The target is a metal-dependent phosphohydrolase from Tessaracoccus.

Target sequence: MGRPLGRHRLLGGARVVIDGHEVPASVFTSLRQRWAEPHRVYHSASHLADGLKALDRLGGQPIEVLAFWGHDAVHTNTTPDDERASAVVMEDLLAGHLPLSVVEEVRRLILLTAGHSVEPGDDAGARLCDADLSGLGADWEQYARNVQGIRAELPDLSDEGWREGRAKFLAGFLERDRFYSTERGRALWEKQARANLTRELEGLT

Starting antibody Fv, numbered sequentially along its heavy (H:) and light (L:) chains: VH: EVQLQQSGTVLARPGASVKMSCEASGYSIKFEFVHWVKQRPGQGLEWIGAILPAADWTSYIQKFKGKAKLTAVTSTTSVYMELSSLTNEDSAVYYCTLGEDDRTLDYWGQGTLVTVSA VL: EIVLTQSPVTLSVTPGDSVSLSCRASRDIVTFLHWFQQTSHESPRLLIKYASTPASGIPSRFSGSGSGTDFTLSINSVETEDFGMYFCQQSLGEPWTFGGGTKLEIK

This is the structural model for those sequences.
């Protein structure tokens, strides 16, 4: 004997609870406004969606979900100033709602996304940074569109300045033995990401 | 390969509300934007808004703020749109749609016809 | 809000003709421009995504070009099933917007 149909409801997206403390809905309301800012093309709600999906695939924990929500709260394509400002925004939003140790960990995780350099044993940092870099491992067509979106966020940069800065970034990143710190992230994205960056760099030089 | 099945035709009176559904099969929508589009008879396409279930994210074009409300269910295979305070201007076909990525609209439901008459 | 202006409003052609439909954006939208076909009372059908990439299953007579603010949908040798409405749509930023449409009709 079944219940009447029509009573199924979304209980909301995943509610974020950390150490028994629920993150207030007002935090996510504030962050949605930032993710919806009109200057954003790549670093928009699309990047948020992709990162949350990537974290789910990596077995990401609630604190990492919260950190991902906050890591681009300020975005002007200016590293590491954006990540530092994002950490401040998150400290401000979370103060008085979560234990200080949790707020400090969110700040730490956000700051890791400035360089994506994760120490061995830092599982939370590894999952968060891999999720943030998951777009590098998209098929070529999507990768190229993501790059176009990043270019569009820098309208005052000359084409020559873009090419030079982009080539320097790619060459530097390709010096890494691995882009991804988790086994799962490497299995999912490493090969394609390296092919994408190599292909893009060749087109710039 | 994604099929979007929408709920059936609605006949409504002015001032009422209607809630229509969009069910995906063969495709999880938890981490997907599901978009809604209005088309009045003989007229063009009008984007209403979108929902991202995993983020409890909704966005609306200004015209539809307060008119439309997008929700999703815990199964993450269905989304809903509620239209409130119906007028004749709300008589239209309403489509749900989503894409293979988060910037395209590859898959469309068959549409829900809403007719508002006294 | 990004405005998309389609021209012509109506295009009358004979089957076998080749045609071009225009979409102009009110600001630079890079290649975040998509083309749809709608025939009769059916749902819109995605033809071209990202200005120039055919959607799955789309006949080769349809092609798209352009970037920035000016975009073109080309139909090489129009067939009888091609008559109907054509819309452009941008996804650079919310709110997403559609053009007003071009009606392709038999001469």
């Amino acid at each position: 004997m079944g219940r009447p149909l029509g009573r199924h409801r979304l209980l909301g997206g995943a509610r974020v609870v950390i150490d028994g403390h629920e993150v207030p809905a007002s935090v996510f309301t504030s962050l949605r406004q930032r993710w919806a800012e009109p200057h954003r093309v790549y670093h928009s709600a699309s990047h948020l969606a992709d990162g949350l999906k990537a974290l789910d695939r990596l077995g990401g924990q609630p604190i990492e979900v919260l950190a991902f929500w906050g890591h681009d709260a300020v975005h002007t394509n200016t590293t590491p100033d954006d990540e530092r400002a994002s950490a401040v925004v998150m400290e401000d939003l979370l103060a008085g709602h979560l234990p200080l140790s949790v707020v400090e960990e969110v700040r730490r995780l956000i700051l890791l996304t400035a360089g994506h350099s994760v120490e061995p044993g830092d599982d939370a940092g590894a999952r968060l940074c891999d999720a943030d870099l998951s777009g590098l491992g998209a098929d070529w067509e999507q990768y190229a569109r993501n790059v176009q979106g990043i270019r569009a966020e820098l309208p005052d940069l000359s084409d020559e300045g873009w090419r030079e800065g982009r080539a320097k970034f790619l060459a530097g990143f390709l010096e890494r033995d691995r882009f991804y710190s988790t086994e799962r992230g490497r299995a999912l994205w490493e090969k394609q990401a390296r092919a994408n960056l190599t292909r893009e760099l060749e087109g710039l030089t | 390969e994604v099929q979007l099945q929408q709920s059936g035709t609605v006949l409504a009176r002015p001032g009422a509300s209607v809630k229509m559904s969009c069910e995906a099969s063969g495709y999880s929508i938890k981490f997907e934007f599901v978009h809604w589009v209005k088309q009045r008879p003989g007229q063009g396409l009008e984007w209403i808004g979108a929902i991202l279930p995993a983020a409890d994210w909704t966005s609306y074009i200004q015209k539809f703020k307060g008119k439309a409300k997008l929700t999703a269910v815990t199964s993450t295979t269905s989304v809903y749109m509620e239209l409130s305070s119906l007028t004749n201007e709300d008589s239209a076909v309403y489509y749900c749609t989503l894409g293979e990525d988060d910037r395209t609209l590859d898959y469309w439901g068959q549409g829900t016809l809403v007719t508002v008459s006294a | 809000e990004i405005v998309l202006t389609q021209s012509p409003v109506t295009l009358s052609v004979t089957p076998g003709d080749s045609v071009s439909l225009s979409c102009r954006a009110s600001r630079d939208i890079v290649t975040f421009l998509h083309w749809f076909q709608q025939t009769s009372h059916e749902s819109p059908r995605l033809l071209i995504k990202y200005a120039s990439t055919p959607a799955s299953g789309i006949p080769s007579r349809f092609s798209g070009s352009g970037s920035g603010t000016d975009f073109t949908l080309s139909i090489n040798s129009v067939e009888t099933e091609d008559f109907g409405m054509y819309f452009c749509q941008q996804s650079l930023g919310e709110p997403w917007t559609f053009g007003g449409g071009t009606k392709l009709e038999i001469k």

All structures and binding effects described here are computed, not measured.

## Mutant 1

Problem: H:Trp57 in CDR-H2 packs against the target's Arg32, Trp35, Ala36 and Alа45. What follows from changing H:Trp57 to Glu?

Solution: Predicted affinity decreases sharply, and no reliable pose emerges. A small, charged side chain probably cannot cover this largely nonpolar helical patch.

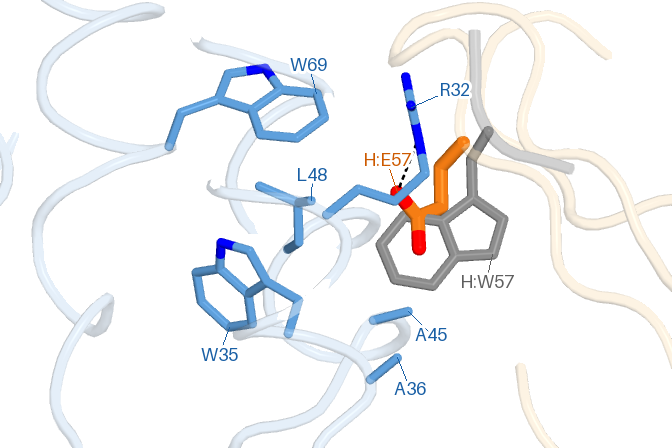
H:Trp57 to Glu near target Arg32, Trp35 and Ala36, with the old side chain gray, the new one orange and target residues blue. Throughout, dashed lines are the polar contacts of just the one model drawn; the text counts only contacts that most of the models share.

## Mutant 2

Problem: H:Arg103 in CDR-H3 hydrogen-bonds to target Ser44 and the Val41 backbone, while L:Val30 grazes Gln148 and Ala152. How does H:Arg103 to Lys with L:Val30 to Thr fare?

Solution: It ranks better and becomes the working design. H:Lys103 only brushes Ser46, and L:Thr30 makes no lasting contact. Elsewhere, H:Phe33 gains target Ser46 and H:Asp56 gains Gly13, while L:Phe32 leaves Val41. These contacts do not clearly explain the gain, and neither replacement can be credited alone.

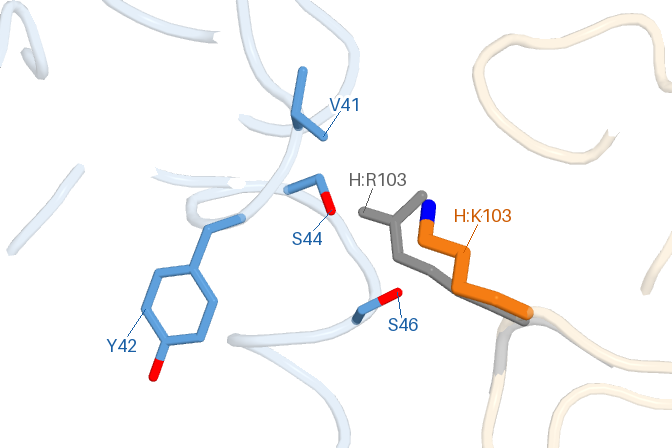
H:Arg103 to Lys near target Val41, Ser44 and Ser46.

## Mutant 3

Problem: H:Phe33 in CDR-H1 rests on target Ala45, Ser46 and Ala49. What is the effect of H:Phe33 to Asn?

Solution: The mutant scores far below the working design and has no dependable pose. These small helix residues likely offer a flat surface that suits a ring better than a polar amide.

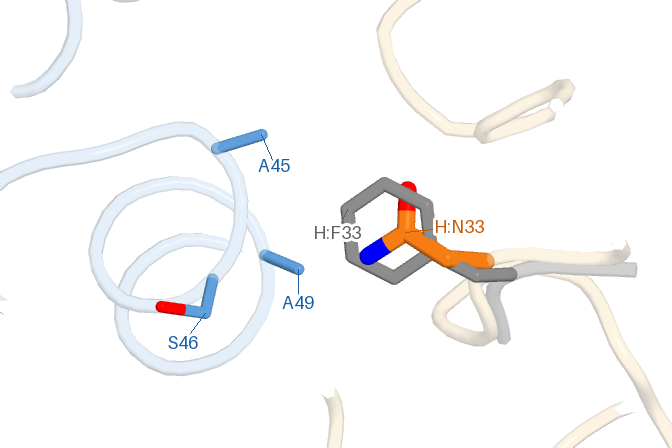
H:Phe33 to Asn near target Ala45, Ser46 and Ala49.

## Mutant 4

Problem: H:Phe31, also in CDR-H1, lies against target Leu52, Lys53 and Asp56. What does H:Phe31 to Pro do?

Solution: The predicted effect is strongly negative, with the pose left uncertain. Proline removes the aromatic surface and may also distort the loop.

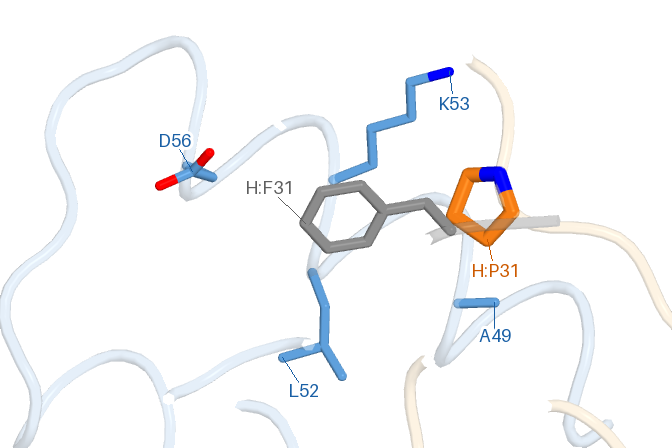
H:Phe31 to Pro near target Leu52, Lys53 and Asp56.

## Mutant 5

Problem: At that same contact with target Leu52, Lys53 and Asp56, how does H:Phe31 to Leu compare?

Solution: It ranks far worse, again without a trustworthy pose. Hydrophobicity alone seems insufficient, as branched leucine lacks the ring's reach and flat face.

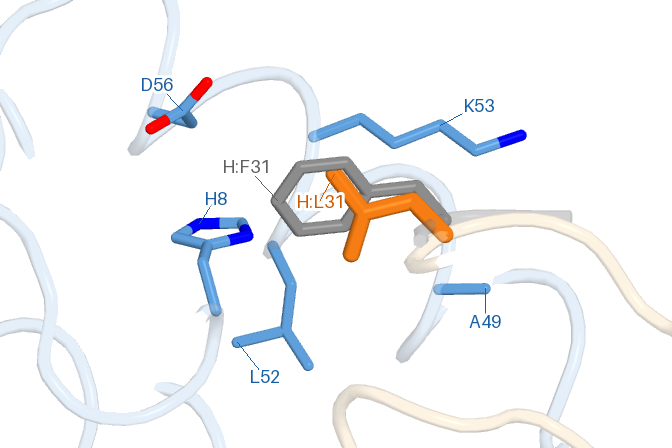
H:Phe31 to Leu near target Leu52, Lys53 and Asp56.

## Mutant 6

Problem: H:Phe31 packs on the target's Leu52 to Asp56 stretch, whereas H:Pro53 in CDR-H2 has no stable contact. What happens with H:Phe31 to Met plus H:Pro53 to Ile?

Solution: Predicted affinity decreases steeply, and the complex cannot be placed with confidence. Losing the ring could suffice, but an altered CDR-H2 shape may contribute.

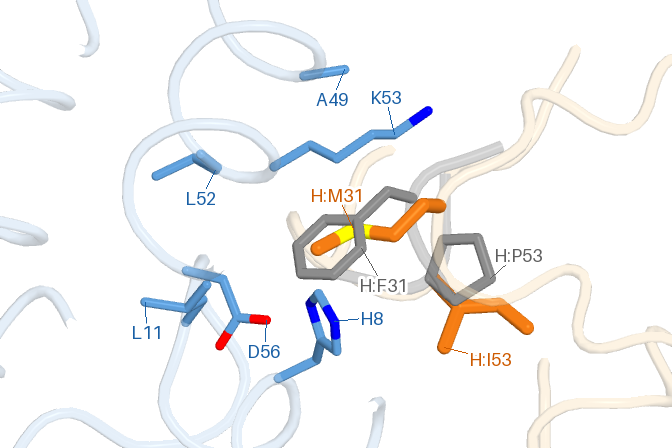
H:Phe31 to Met and H:Pro53 to Ile near target Leu11, Leu52, Lys53 and Asp56.

## Mutant 7

Problem: In the working design, H:Trp57 touches target Arg32, Trp35, Ala36, Ala45 and Leu48. Where does H:Trp57 to Val rank?

Solution: It scores far below the working design. Valine touches only Arg32 and Trp69, the pose moves, and H:Glu32 loses its salt bridge to target Lys53. Valine is nonpolar but probably too small to fill the space.

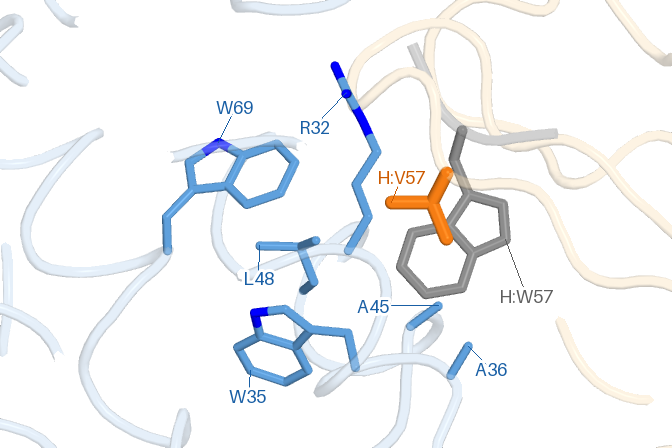
H:Trp57 to Val near target Arg32, Trp35, Leu48 and Trp69.

## Mutant 8

Problem: L:Tyr50 in CDR-L2 packs against target Arg145. What results from L:Tyr50 to Glu?

Solution: The predicted effect is negative. Glutamate still touches Arg145 but forms no salt bridge despite its opposite charge. An aromatic face may suit this arginine better, especially as H:Asp101 already supplies an acidic partner.

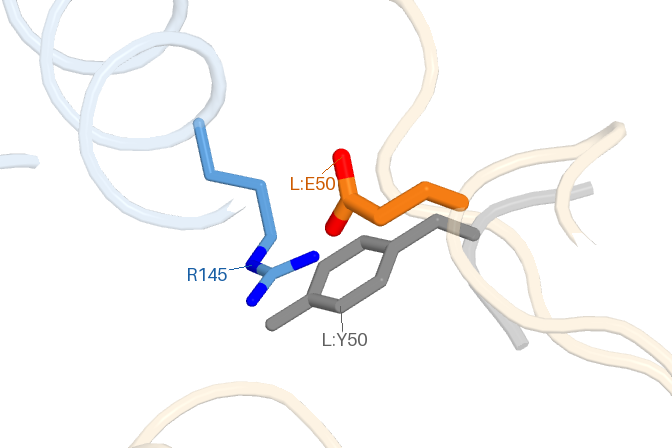
L:Tyr50 to Glu beside target Arg145.

## Mutant 9

Problem: H:Pro53 makes no steady contact, and H:Asp56 touches target Gly13 and Ala14, hydrogen-bonding to the Gly13 backbone. How does H:Pro53 to Leu with H:Asp56 to Glu do?

Solution: The pair ranks worse. Yet H:Leu53 reaches target Leu11, and H:Glu56 adds hydrogen bonds to the Gly12 backbone and, through its own backbone, to Arg32. The contacts do not account for the decline. Losing proline may loosen CDR-H2, but the replacements are not tested separately.

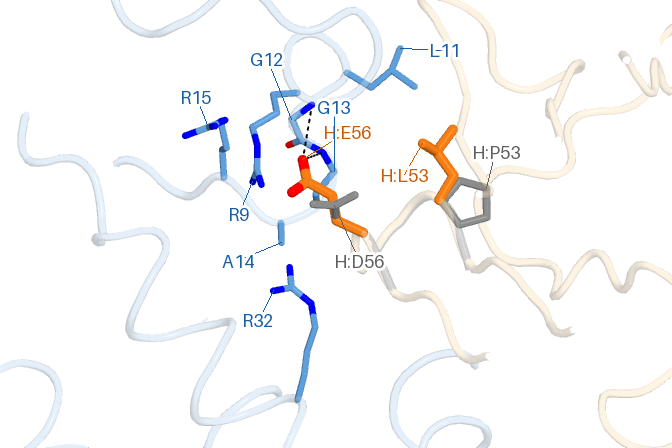
H:Asp56 to Glu and H:Pro53 to Leu near target Leu11, Gly12, Gly13 and Arg32.

## Mutant 10

Problem: H:Phe31 spans target Leu52, Lys53 and Asp56. What is predicted for H:Phe31 to Trp?

Solution: Predicted affinity decreases greatly. Tryptophan keeps Leu52 and Lys53 but misses Asp56. The H:Glu32 salt bridge to Lys53 and the H:Ala55 backbone bond to Arg32 disappear, although other bonds form. The fused rings may be too bulky here.

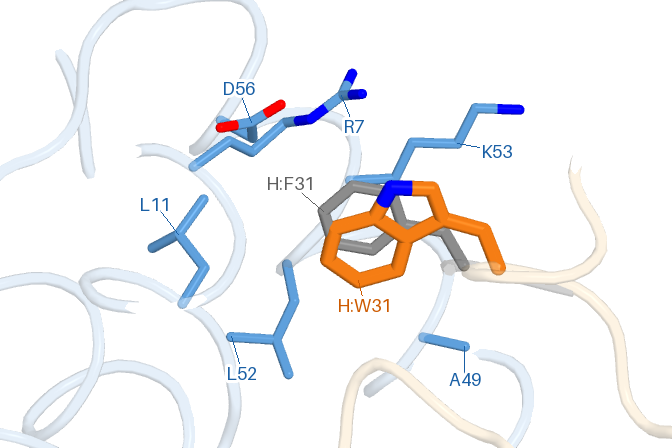
H:Phe31 to Trp near target Leu52, Lys53 and Asp56.

## Mutant 11

Problem: Against the same target Leu52, Lys53 and Asp56, how does H:Phe31 to Tyr perform?

Solution: It scores about level, so the working design keeps phenylalanine. Tyrosine preserves the packing and hydrogen-bonds to Asp56, perhaps offset by loss of the H:Glu32 salt bridge. A single six-membered aromatic ring appears to be what fits.

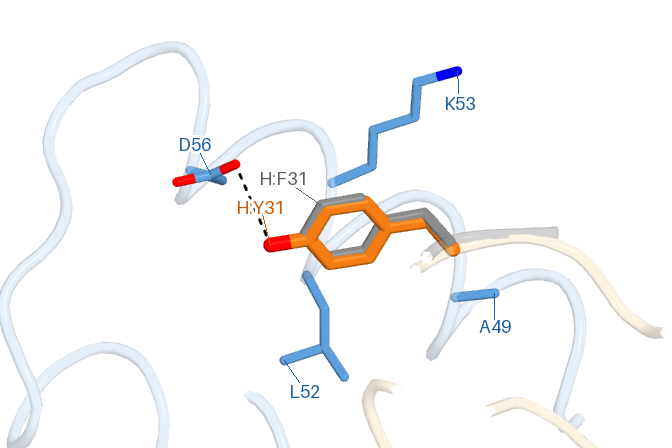
H:Phe31 to Tyr near target Leu52, Lys53 and Asp56.

## Mutant 12

Problem: H:Asp102 in CDR-H3 touches target Ser46 and sits close to Asp50. What comes of H:Asp102 to His?

Solution: Predicted affinity increases, and this becomes the working design. Histidine retains Ser46 and hydrogen-bonds to Asp50, likely turning repulsion between acids into attraction. L:Phe32 and L:Leu92 also gain contact with target Val41, though the H:Glu32 salt bridge is absent.

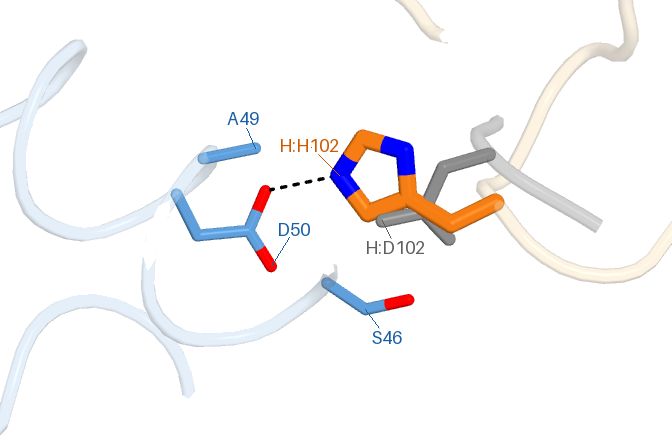
H:Asp102 to His near target Ser46, Ala49 and Asp50.

## Mutant 13

Problem: H:Phe33 covers target Ala45, Ser46 and Ala49, and L:Thr31 in CDR-L1 hydrogen-bonds to Gln148. What is the outcome of H:Phe33 to Lys with L:Thr31 to Ser?

Solution: The mutant ranks far worse. H:Lys33 merely grazes Ala45, and L:Ser31 just skims Gln148. Loss of the ring is a plausible cause, given the asparagine result, but the lost hydrogen bond may also matter.

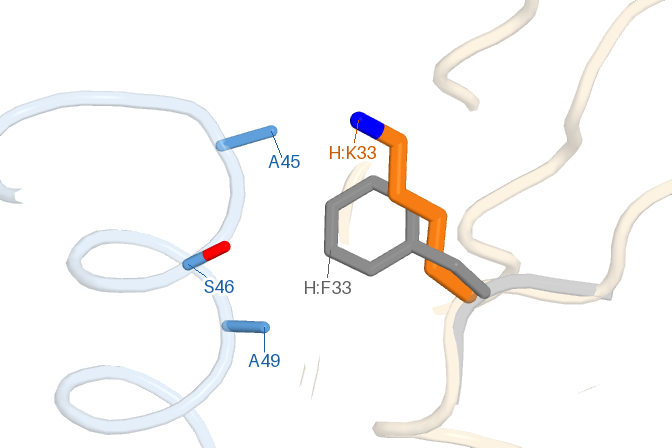
H:Phe33 to Lys near target Ala45, Ser46 and Ala49.

## Mutant 14

Problem: L:Phe32 in CDR-L1 packs against target Val41, Gln148 and Gly149. What does L:Phe32 to His bring?

Solution: It scores above the working design and takes its place. Histidine holds no steady contact, the pose shifts, and L:Leu92 leaves Val41. The contacts leave the gain unexplained, though a smaller ring might let the antibody settle more comfortably.

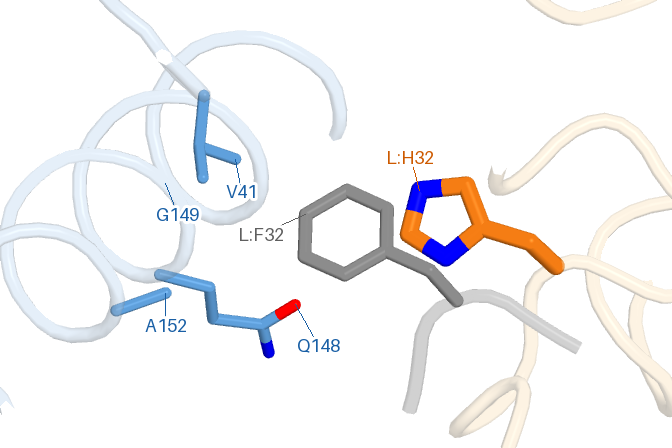
L:Phe32 to His near target Val41, Gln148 and Gly149.

## What the target favors

The best design carries H:Asp102 to His, H:Arg103 to Lys, L:Val30 to Thr and L:Phe32 to His. It ranks far better than the start, with a confidently modelled interface.

Final sequence: VH: EVQLQQSGTVLARPGASVKMSCEASGYSIKFEFVHWVKQRPGQGLEWIGAILPAADWTSYIQKFKGKAKLTAVTSTTSVYMELSSLTNEDSAVYYCTLGEDHKTLDYWGQGTLVTVSA VL: EIVLTQSPVTLSVTPGDSVSLSCRASRDITTHLHWFQQTSHESPRLLIKYASTPASGIPSRFSGSGSGTDFTLSINSVETEDFGMYFCQQSLGEPWTFGGGTKLEIK

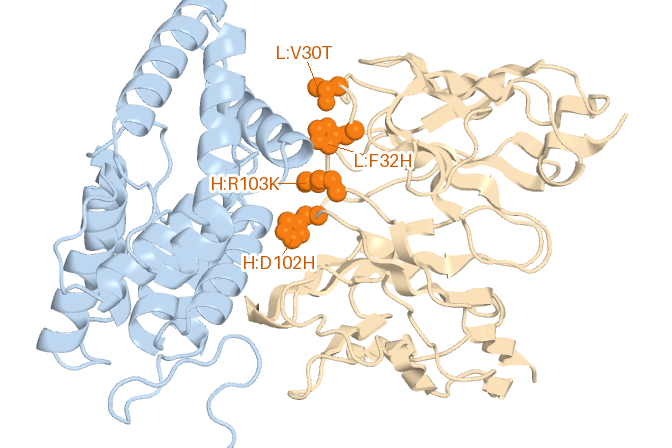
The final complex, with the target pale blue, the binder pale orange and side chains that differ from the start as orange spheres.

The predictions favor aromatic side chains against the target's helices: tryptophan at H:57 over Arg32, Trp35, Ala36, Ala45 and Leu48, phenylalanine at H:33 over Ala45, Ser46 and Ala49, and phenylalanine or tyrosine at H:31 over Leu52, Lys53 and Asp56. Around this core, they favor histidine at H:102 facing Asp50 and tyrosine at L:50 against Arg145. Salt bridges from H:Glu32 to Lys53 and H:Asp101 to Arg145 appear in the final model, though neither is tested directly.

The predictions argue against small, aliphatic or charged substitutes for the core rings, tryptophan at H:31, and acids at H:102 or L:50. Both mutants that replace H:Pro53 rank worse, though each carries another replacement. Extra contacts alone do not ensure higher predicted affinity, and the predictions favor histidine at L:32 even though it gives contacts up.